# Reshaping an antibody interface, one variant at a time

The target is a bacterial dinitrogenase iron-molybdenum cofactor biosynthesis domain-containing protein: MKIVIISKAEYVAPRFDLATEVTIYSVISGRTKGEPRTVLLPGPSGDDLCGLILKEDANMIVCGGIEEEHYQYLVWKKIKVVDRVIGKTADVLSLALAGNLQAGAIVRGEVDGGSEK

The starting binder is an antibody Fv: VH: DVQLQESGPSLVKPSQTLSLTCSVTGDSVDSNYWSWIRKFPGNRLEYMGFVNDIGMIFYNPSLKSRISITRDTSKNQYYLDLNSVTTEDTATYYCANQNSPYWGQGTLVTVSA VL: DIVLTQSPATLSVTPGNSVSLSCRASQSVSIYLHWYQQKSHESPRLLIKYASTRLSGIPSRFSGSGSGTDFTLSINSVETEDFGMYFCQQVRDVPYTFGGGTKLEIK

The predicted pose of the binder on its target:
């Protein structure tokens, strides 16, 4: 199973249509298998990004803002889209694996458990 | 309202497969996350695993690959199979909708010769 | 696996008094902690989700607080219907884990 995060460095990219980077995670039984793979596009293109997502056989994507046209296309292709997500890719992935990532999530980093943030 | 009901045998012999059914009403097993949890004698709860809307599966490694969770969307049911049971698998088994108030009533399964 | 340690193991209380139950995680779970009540021969009942969000139909005398590693379930003015087992569960990371429970019993 593959989860694709539309990324910008260590964060979820704010805009799907402006993103040039994806991070691809292979997942088995709630854990990532091997190292994540980063794939770069030569420039921003929502259509090219959808093509890449399909080529990678993604089951689920996580992204920031996405235009309705691309959202509906990916859903029509049976890809789960969790959009409007803000946070670091590591934390976002962990919540996705735990079944606690919903569209619109603002994911806080893990700092000093229960103290200064 | 979502309702869940466990069904299956109450007695299973060691080395056999424990098979349980969860019947769901008020939501589709094709949506959200659907879990199996068990409670041992002595009040210890163990999360066994889930299946979700895109077919993602998690199995607790403590079950050492003895577990299988499957679903049948036409019957709106999901299933637990636990292979090669021992007396240590004696517990009350619950099906539950993850992160929500919806749990089944639980079914006691005794593993005994 | 994330270990949840509940204390005390048993808490005896006279109805009308207030109590606090502790749950400590071996590593941060942020706000991803639930509280359950389980009475004899019943299914667990979700009281509080995500550390502090009380479920609809749960009496206002129940409240949850904390984040990270230290969490508290508070029950103001305990009623006789409140005795039973209380469990915390973390849902930050798989496998989800439960605390060992606190038995709330009438004094």
């Amino acid at each position: 199973m593959k989860i694709v995060i539309i990324s910008k460095a260590e964060y979820v990219a704010p805009r799907f249509d402006l993103a040039t980077e994806v991070t691809i995670y292979s997942v088995i039984s709630g854990r990532t298998k091997g190292e994540p793979r980063t794939v770069l596009l030569p420039g921003p293109s929502g259509d090219d990004l959808c093509g890449l997502i399909l080529k990678e056989d993604a089951n689920m994507i996580v992204c920031g803002g996405i235009e309705e046209e691309h959202y509906q296309y990916l859903v029509w292709k049976k890809i789960k889209v969790v959009d409007r997500v803000i946070g670091k890719t590591a934390d976002v992935l962990s919540l996705a694996l735990a079944g606690n990532l919903q569209a619109g999530a603002i994911v806080r980093g893990e700092v000093d458990g229960g103290s200064e943030k | 309202d979502v309702q869940l009901q466990e069904s299956g045998p109450s007695l299973v012999k060691p080395s056999q497969t424990l098979s349980l059914t969860c019947s769901v009403t008020g939501d589709s097993v094709d949506s959200n996350y659907w879990s199996w949890i068990r409670k041992f004698p002595g009040n210890r709860l163990e999360y066994m695993g889930f299946v979700n809307d895109i077919g993602m599966i998690f199995y607790n490694p403590s079950l050492k690959s003895r577990i299988s969770i499957t679903r049948d969307t036409s019957k709106n049911q999901y299933y637990l199979d636990l292979n090669s049971v021992t007396t240590e698998d004696t517990a009350t088994y619950y099906c539950a909708n993850q992160n929500s108030p919806y749990w089944g009533q639980g079914t006691l399964v005794t593993v005994s010769a | 696996d994330i270990v949840l340690t509940q204390s005390p193991a048993t808490l005896s209380v006279t109805p009308g008094n207030s109590v606090s139950l502790s749950c400590r995680a071996s590593q941060s779970v942020s706000i991803y902690l639930h509280w359950y009540q389980q009475k004899s021969h019943e299914s667990p009942r979700l009281l509080i989700k995500y550390a502090s969000t009380r479920l609809s139909g749960i009496p206002s005398r129940f409240s949850g607080s904390g984040s990270g590693t230290d969490f508290t379930l508070s029950i103001n003015s305990v009623e006789t219907e409140d005795f039973g087992m209380y469990f915390c569960q973390q849902v930050r990371d798989v496998p989800y884990t439960f605390g060992g429970g606190t038995k709330l019993e009438i004094k």

HC and LC mark the binder's heavy and light chains, each numbered sequentially. Every structure and binding effect described here is computed, not measured.

At the starting site, CDR-H2 meets target strand residues Met1, Met60 and Lys80. The light chain covers the target helix around Leu95 and Ala98, and both chains reach the following loop at Gly99 and Asn100. Each variant is made from, and compared with, the best design so far, called the incumbent.

## 1. HC I54V

Problem: Does HC I54V favour binding or disfavour it?

Solution: It is predicted to disfavour it, so the incumbent stays. In CDR-H2, HC Ile54 rests against target Met1, Asn59, Met60 and Lys80. Valine, one carbon smaller, keeps only Lys80, and the hydrogen bond from HC Asn99 to target Asn100 also disappears. Reach seems to matter here.

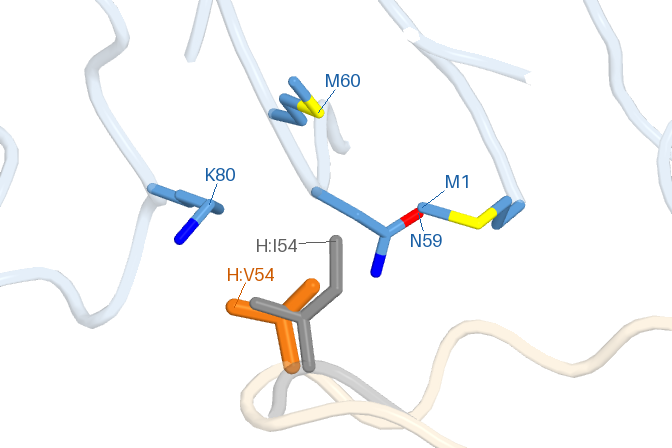
HC I54V beside target Met1, Asn59, Met60 and Lys80, with the old side chain gray, the new one orange and target residues blue. These views use one predicted model apiece and draw its polar contacts as dashes; the discussion ignores those that don't recur across predictions.

## 2. HC D53T

Problem: Is HC D53T an upgrade over the incumbent?

Solution: No, it is a large predicted downgrade and is dropped. HC Asp53 in CDR-H2 lies against target Lys80 and forms a salt bridge with it. Neutral threonine cannot supply that charge pairing, a plausible cause, although the variant cannot be placed reliably on the target.

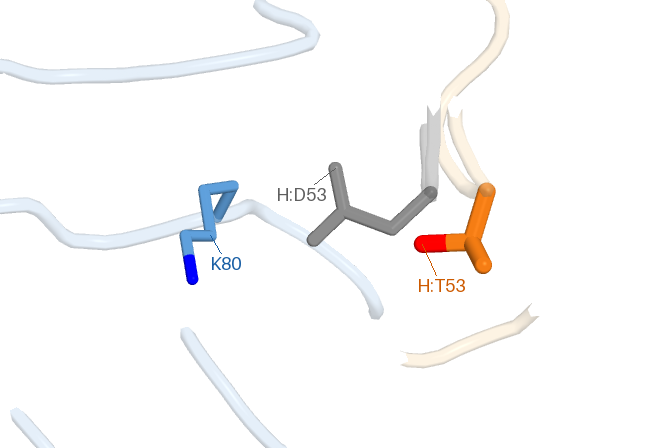
HC D53T beside target Lys80.

## 3. HC I54G

Problem: Predict the effect of HC I54G on complex formation.

Solution: Complex formation is predicted to be strongly disfavoured, so HC Ile54 stays. No dependable bound structure emerges. Glycine removes the whole side chain that touches target Met1, Asn59, Met60 and Lys80, and may loosen the loop. Together with valine, this suggests that the position needs bulk.

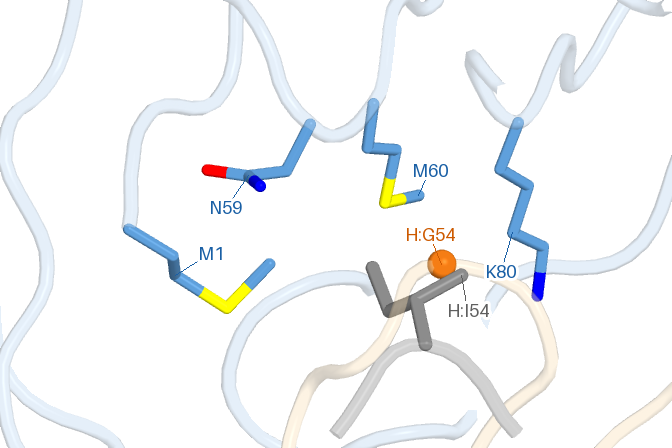
HC I54G with target Met1, Asn59, Met60 and Lys80.

## 4. LC Y50N

Problem: Is LC Y50N harmful or helpful?

Solution: Harmful, by prediction, and it is set aside. LC Tyr50 in CDR-L2 hydrogen-bonds to target Asn100. Asparagine is also polar but probably too short, and makes no lasting contact. HC Asn99 loses its own bond to target Asn100, and LC Arg92 comes away from target Leu95.

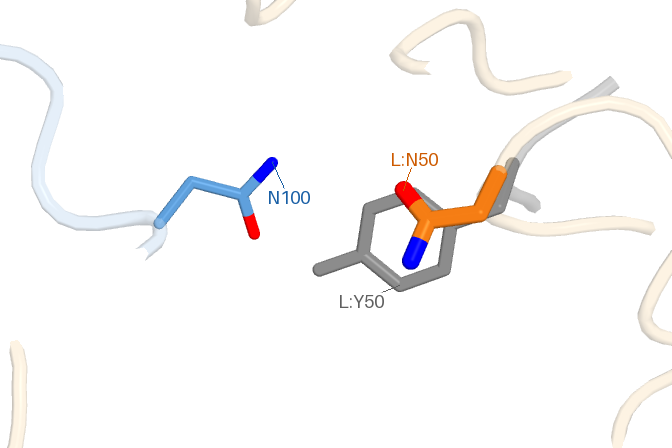
LC Y50N beside target Asn100.

## 5. HC F58W/LC D93Y

Problem: Determine whether HC F58W/LC D93Y retains, exceeds or falls short of the incumbent's binding.

Solution: Its predicted binding falls far short, and neither change is kept. HC Phe58 in CDR-H2 only grazes target Ser29 and Gly30, as LC Asp93 in CDR-L3 does target Ser94 and Ala98. Larger side chains might crowd these spots, but without a trustworthy structure or separate variants, the cause stays open.

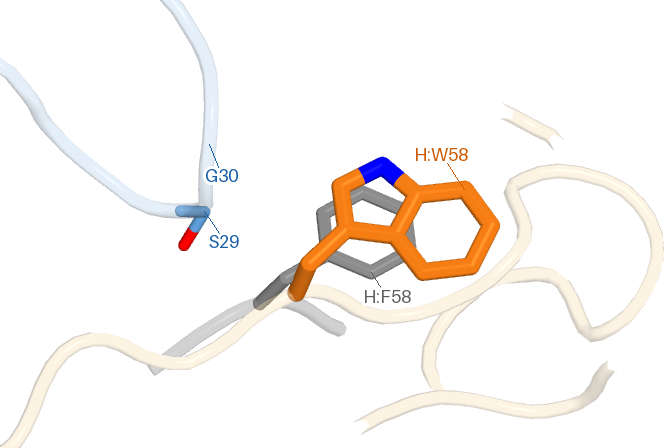
HC F58W beside target Ser29 and Gly30.

## 6. HC I57Y/LC Y32W

Problem: Is HC I57Y/LC Y32W a gain or a loss for binding?

Solution: A predicted loss, so the incumbent stands. In CDR-H2, HC Ile57 skims target Ser29 and Gly30; tyrosine settles against Ser29 and bonds backbone to backbone with Gly30, while HC Phe58 gains contact with both. In CDR-L1, LC Trp32 keeps tyrosine's contacts with target Leu95 and Asn100.

However, LC Tyr50 loses its bond to target Asn100, and HC Asp53 and LC Arg92 lose packing. These losses may outweigh the gains, though neither change can be blamed alone.

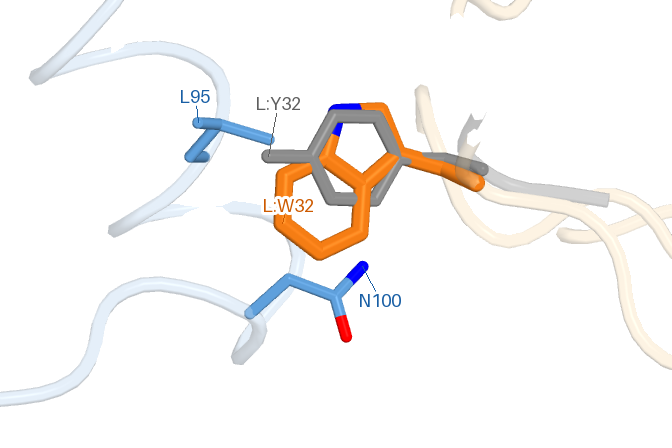
LC Y32W beside target Leu95 and Asn100.

## 7. HC Y59S/LC Y96R

Problem: Does HC Y59S/LC Y96R favour binding or disfavour it?

Solution: It is predicted to favour it, and becomes the incumbent. In CDR-H2, HC Tyr59's backbone hydrogen bond to target Ser29 gives way to faint contact from serine. In CDR-L3, LC Arg96 keeps tyrosine's bond to the target Ala98 backbone but not its packing.

Elsewhere, HC Phe50 gains contact with target Gly99, HC Gln98 bonds to that glycine's backbone, and LC Ile31 meets target Arg108, while some packing against target Met60, Leu95 and Asn100 goes. A closer fit around Gly99 may explain the gain, which belongs to the pair.

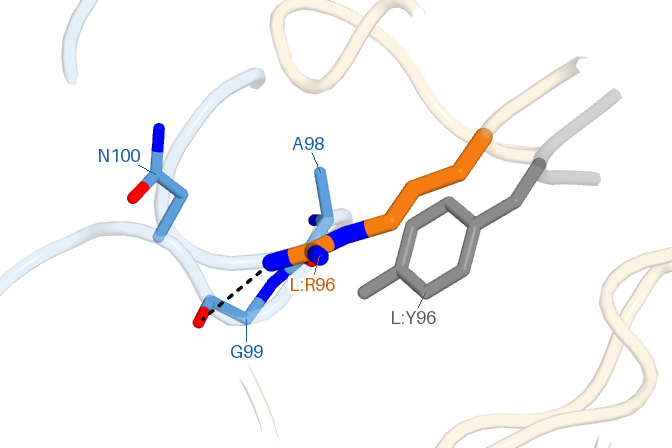
LC Y96R with target Ala98, Gly99 and Asn100.

## 8. HC F50D/S59L

Problem: Is HC F50D/S59L an upgrade over the incumbent?

Solution: No, it is a predicted downgrade and is discarded. HC Phe50 in CDR-H2 covers target Ala98 and Gly99, which aspartate hardly reaches. HC Leu59, like serine, only brushes target Ser29 and Gly30. Although HC Phe58 picks up target Gly99, trading a ring for a charge beside small, uncharged residues is probably costly. The variant does not isolate that effect.

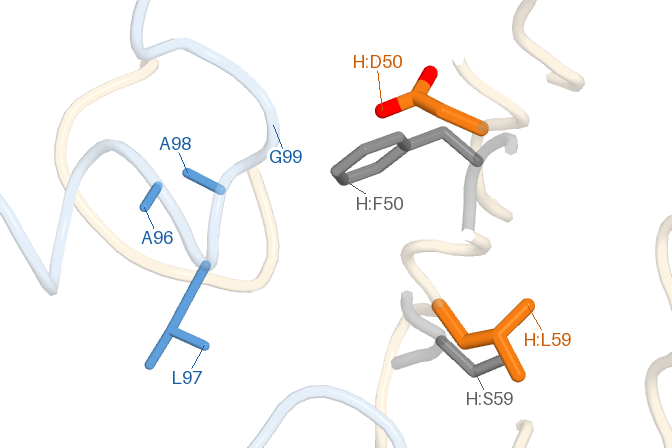
HC F50D/S59L with target Ala96, Leu97, Ala98 and Gly99.

## 9. HC Q98N

Problem: Predict the effect of HC Q98N on complex formation.

Solution: Complex formation is predicted to be favoured, and the change is carried forward. At this CDR-H3 position, both glutamine and asparagine hydrogen-bond to the target Gly99 backbone, so the contacts do not explain the gain. Possibly the shorter amide gives up less freedom in making the same bond.

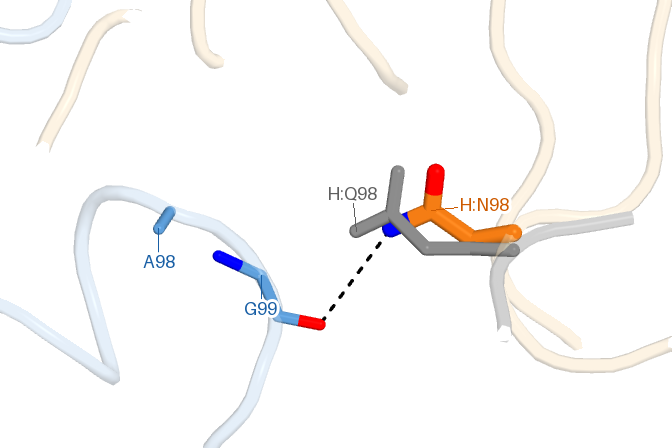
HC Q98N beside target Ala98 and Gly99.

## 10. LC V94P

Problem: Is LC V94P harmful or helpful?

Solution: Harmful, as modelled, so valine stays. LC Val94 in CDR-L3 spans target Gly30 and Leu97, whereas proline sits against Leu97 and Ala98. CDR-H2 gains contacts with target Gly30, Asn59 and Lys80, but HC Phe58 leaves target Met1 and Ile3, and HC Met56 leaves target Asn59. Proline's constrained backbone may alter how both chains sit.

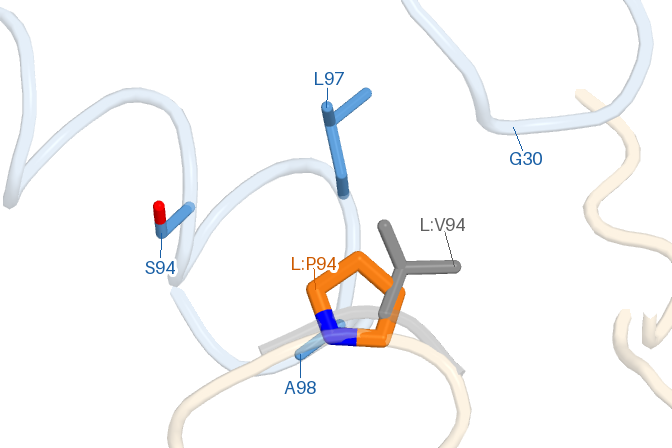
LC V94P with target Gly30, Ser94, Leu97 and Ala98.

## 11. LC V91T

Problem: Determine whether LC V91T retains, exceeds or falls short of the incumbent's binding.

Solution: It roughly retains the predicted binding, and the incumbent stays. LC Val91 in CDR-L3 touches target Asn100 and bonds to it through its own backbone. Similarly shaped threonine keeps both contacts and adds a side-chain hydrogen bond, but LC Tyr32 loses its bond to the target Arg108 backbone. The effects may cancel.

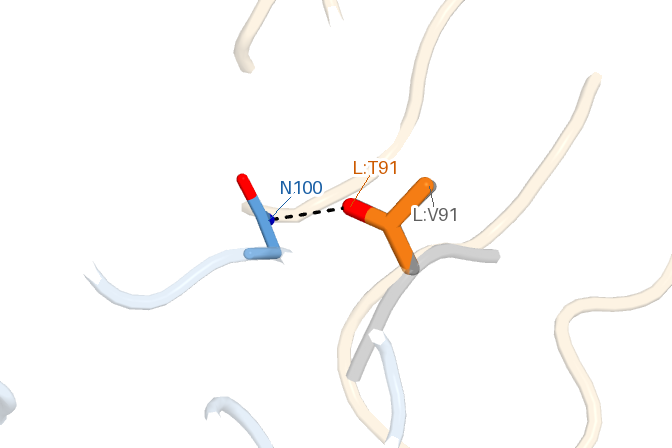
LC V91T beside target Asn100.

## 12. LC Y32R

Problem: In your view, is LC Y32R a gain or a loss for binding?

Solution: A large predicted loss, so it is dropped. LC Tyr32 leans on target Leu95 and hydrogen-bonds to the target Arg108 backbone. Arginine yields no reliable bound arrangement. Removing the ring and bringing a positive charge near target Arg108 could both contribute.

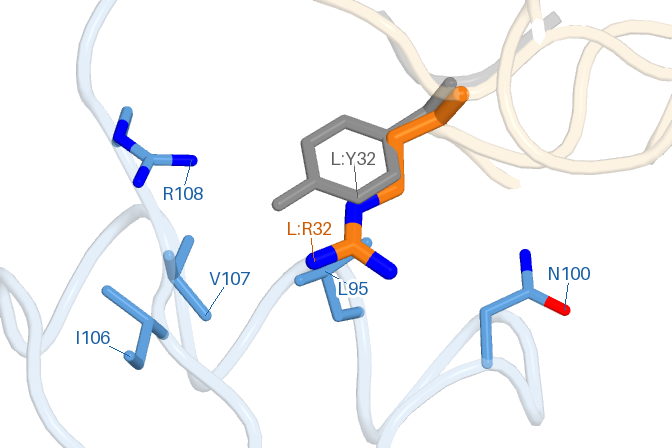
LC Y32R with target Leu95, Asn100 and Arg108.

## 13. LC S30W

Problem: Does LC S30W favour binding or disfavour it?

Solution: Neither, the prediction suggests, so serine stays. LC Ser30 in CDR-L1 scarcely meets target Arg108, while tryptophan spreads over target Asp91, Leu95, Gly109 and Glu110. LC Arg92 gains a backbone bond to target Ser94 but loses packing against Asp91. LC Ser28 leaves target Glu110, and LC Tyr32 loses its bond to target Arg108. The new contacts seem merely to replace old ones.

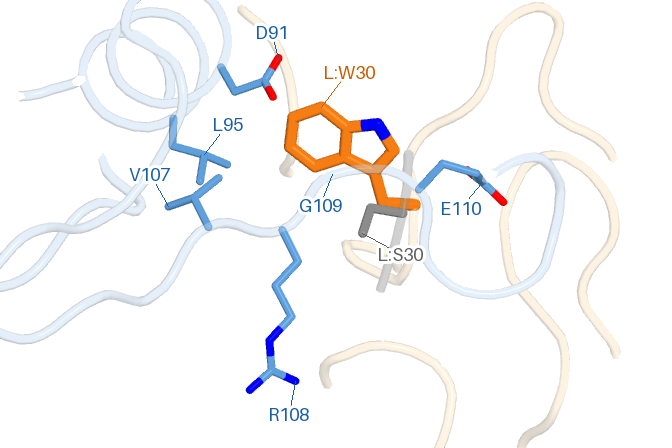
LC S30W with target Asp91, Leu95, Gly109 and Glu110.

## 14. LC Y32T

Problem: Is LC Y32T an upgrade over the incumbent?

Solution: No, it is a computed downgrade, and tyrosine remains. Threonine only grazes target Leu95 and Asn100, giving up tyrosine's packing and its bond to the target Arg108 backbone. LC Arg92 takes over that bond but releases target Ser94. As with arginine, the result suggests value in a ring tipped with a hydroxyl.

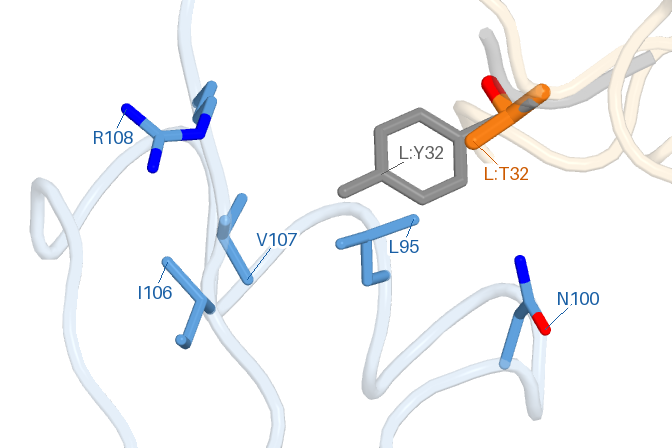
LC Y32T with target Leu95, Asn100 and Arg108.

## 15. HC D53E

Problem: Predict the effect of HC D53E on complex formation.

Solution: Complex formation is predicted to be disfavoured, so aspartate stays. Glutamate keeps the salt bridge to target Lys80 and adds packing there, and contacts with target Gly30 and Asn100 appear elsewhere. Yet HC Phe50, Met56 and Phe58 lose target Ala98, Asn59 and Met1, respectively. The longer acid may displace CDR-H2; taken with threonine, this suggests that both charge and length matter.

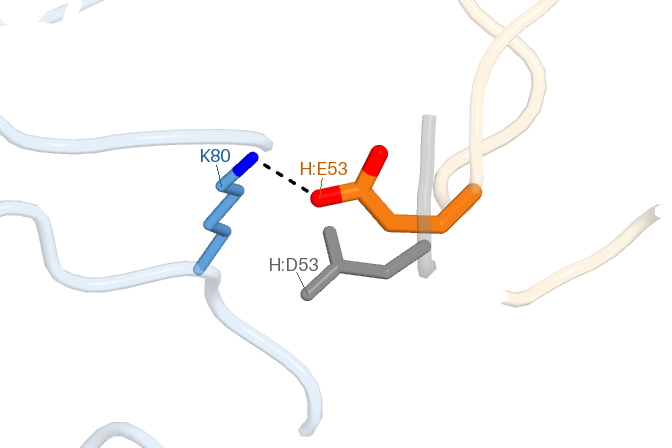
HC D53E beside target Lys80.

## 16. LC Q27K

Problem: Is LC Q27K harmful or helpful?

Solution: Apparently neither, as predicted, and it is not kept. LC Gln27 in CDR-L1 has no lasting target contact. Lysine just brushes target Glu110 without forming a salt bridge, and LC Arg92 loses packing against target Asp91. Loosely paired opposite charges seem to offer little here.

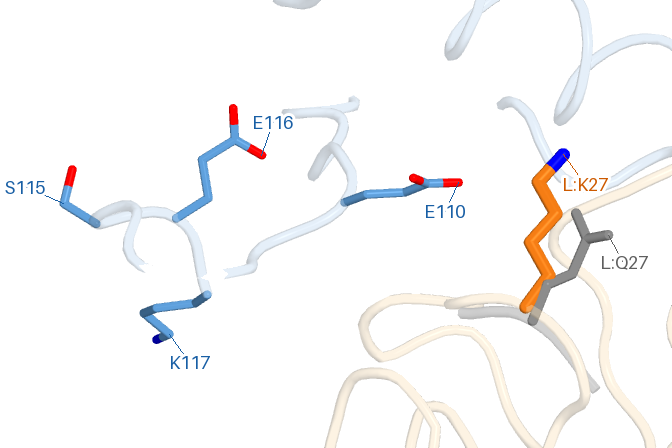
LC Q27K with target Glu110, Ser115, Glu116 and Lys117.

## 17. HC I54Y

Problem: Determine whether HC I54Y retains, exceeds or falls short of the incumbent's binding.

Solution: It is predicted to exceed it, and the change is kept. In the incumbent, HC Ile54 rests only against target Lys80. Tyrosine extends across target Lys78, Ile79 and Lys80, though LC Ser28 loses target Glu110. A broad ring plausibly suits the lysines' long hydrocarbon stems, consistent with the setbacks from smaller valine and glycine.

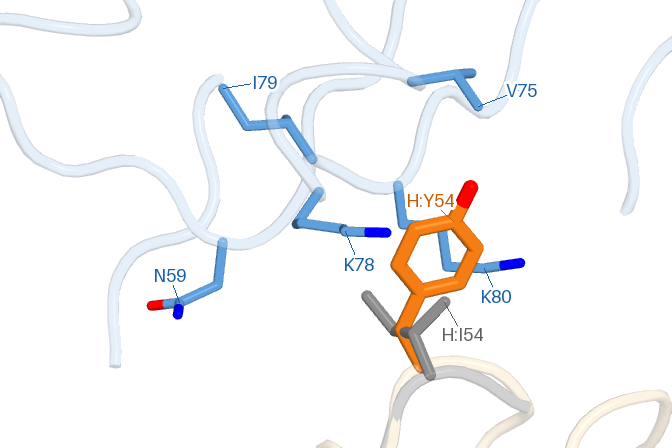
HC I54Y with target Lys78, Ile79 and Lys80.

## The resulting design and its lessons

The best design carries HC I54Y/Y59S/Q98N and LC Y96R, and is predicted to bind far better than the start, with a confidently modelled interface.

Its sequence is: VH: DVQLQESGPSLVKPSQTLSLTCSVTGDSVDSNYWSWIRKFPGNRLEYMGFVNDYGMIFSNPSLKSRISITRDTSKNQYYLDLNSVTTEDTATYYCANNNSPYWGQGTLVTVSA VL: DIVLTQSPATLSVTPGNSVSLSCRASQSVSIYLHWYQQKSHESPRLLIKYASTRLSGIPSRFSGSGSGTDFTLSINSVETEDFGMYFCQQVRDVPRTFGGGTKLEIK

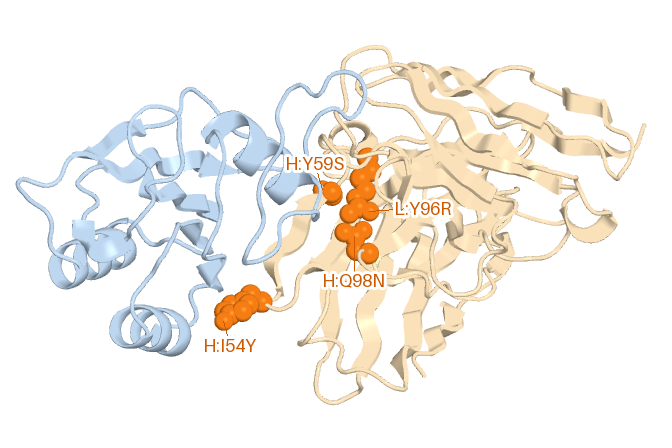
The whole final complex, with the target pale blue, the binder pale orange and side chains that differ from the start as orange spheres.

At target Lys80, the predictions favour a short acid, HC Asp53, beside a large aromatic, HC Tyr54. Across target Met1, Met60 and Leu97 to Gly99, they favour a nonpolar surface, supplied by HC Phe50, Met56 and Phe58 and LC Val94.

Hydrogen bonds complete the fit. HC Asn98, preferred to glutamine, meets the target Gly99 backbone, as does LC Arg96, whose benefit is seen only together with HC Ser59. LC Tyr50 and the LC Val91 backbone hold target Asn100, while LC Tyr32 links target Leu95 and Arg108.

The predictions argue against shrinking HC Tyr54, neutralising or lengthening HC Asp53, removing the ring of LC Tyr32 or Tyr50, and replacing LC Val94 with proline. Overall, they favour side chains that fit while leaving the main contacts intact.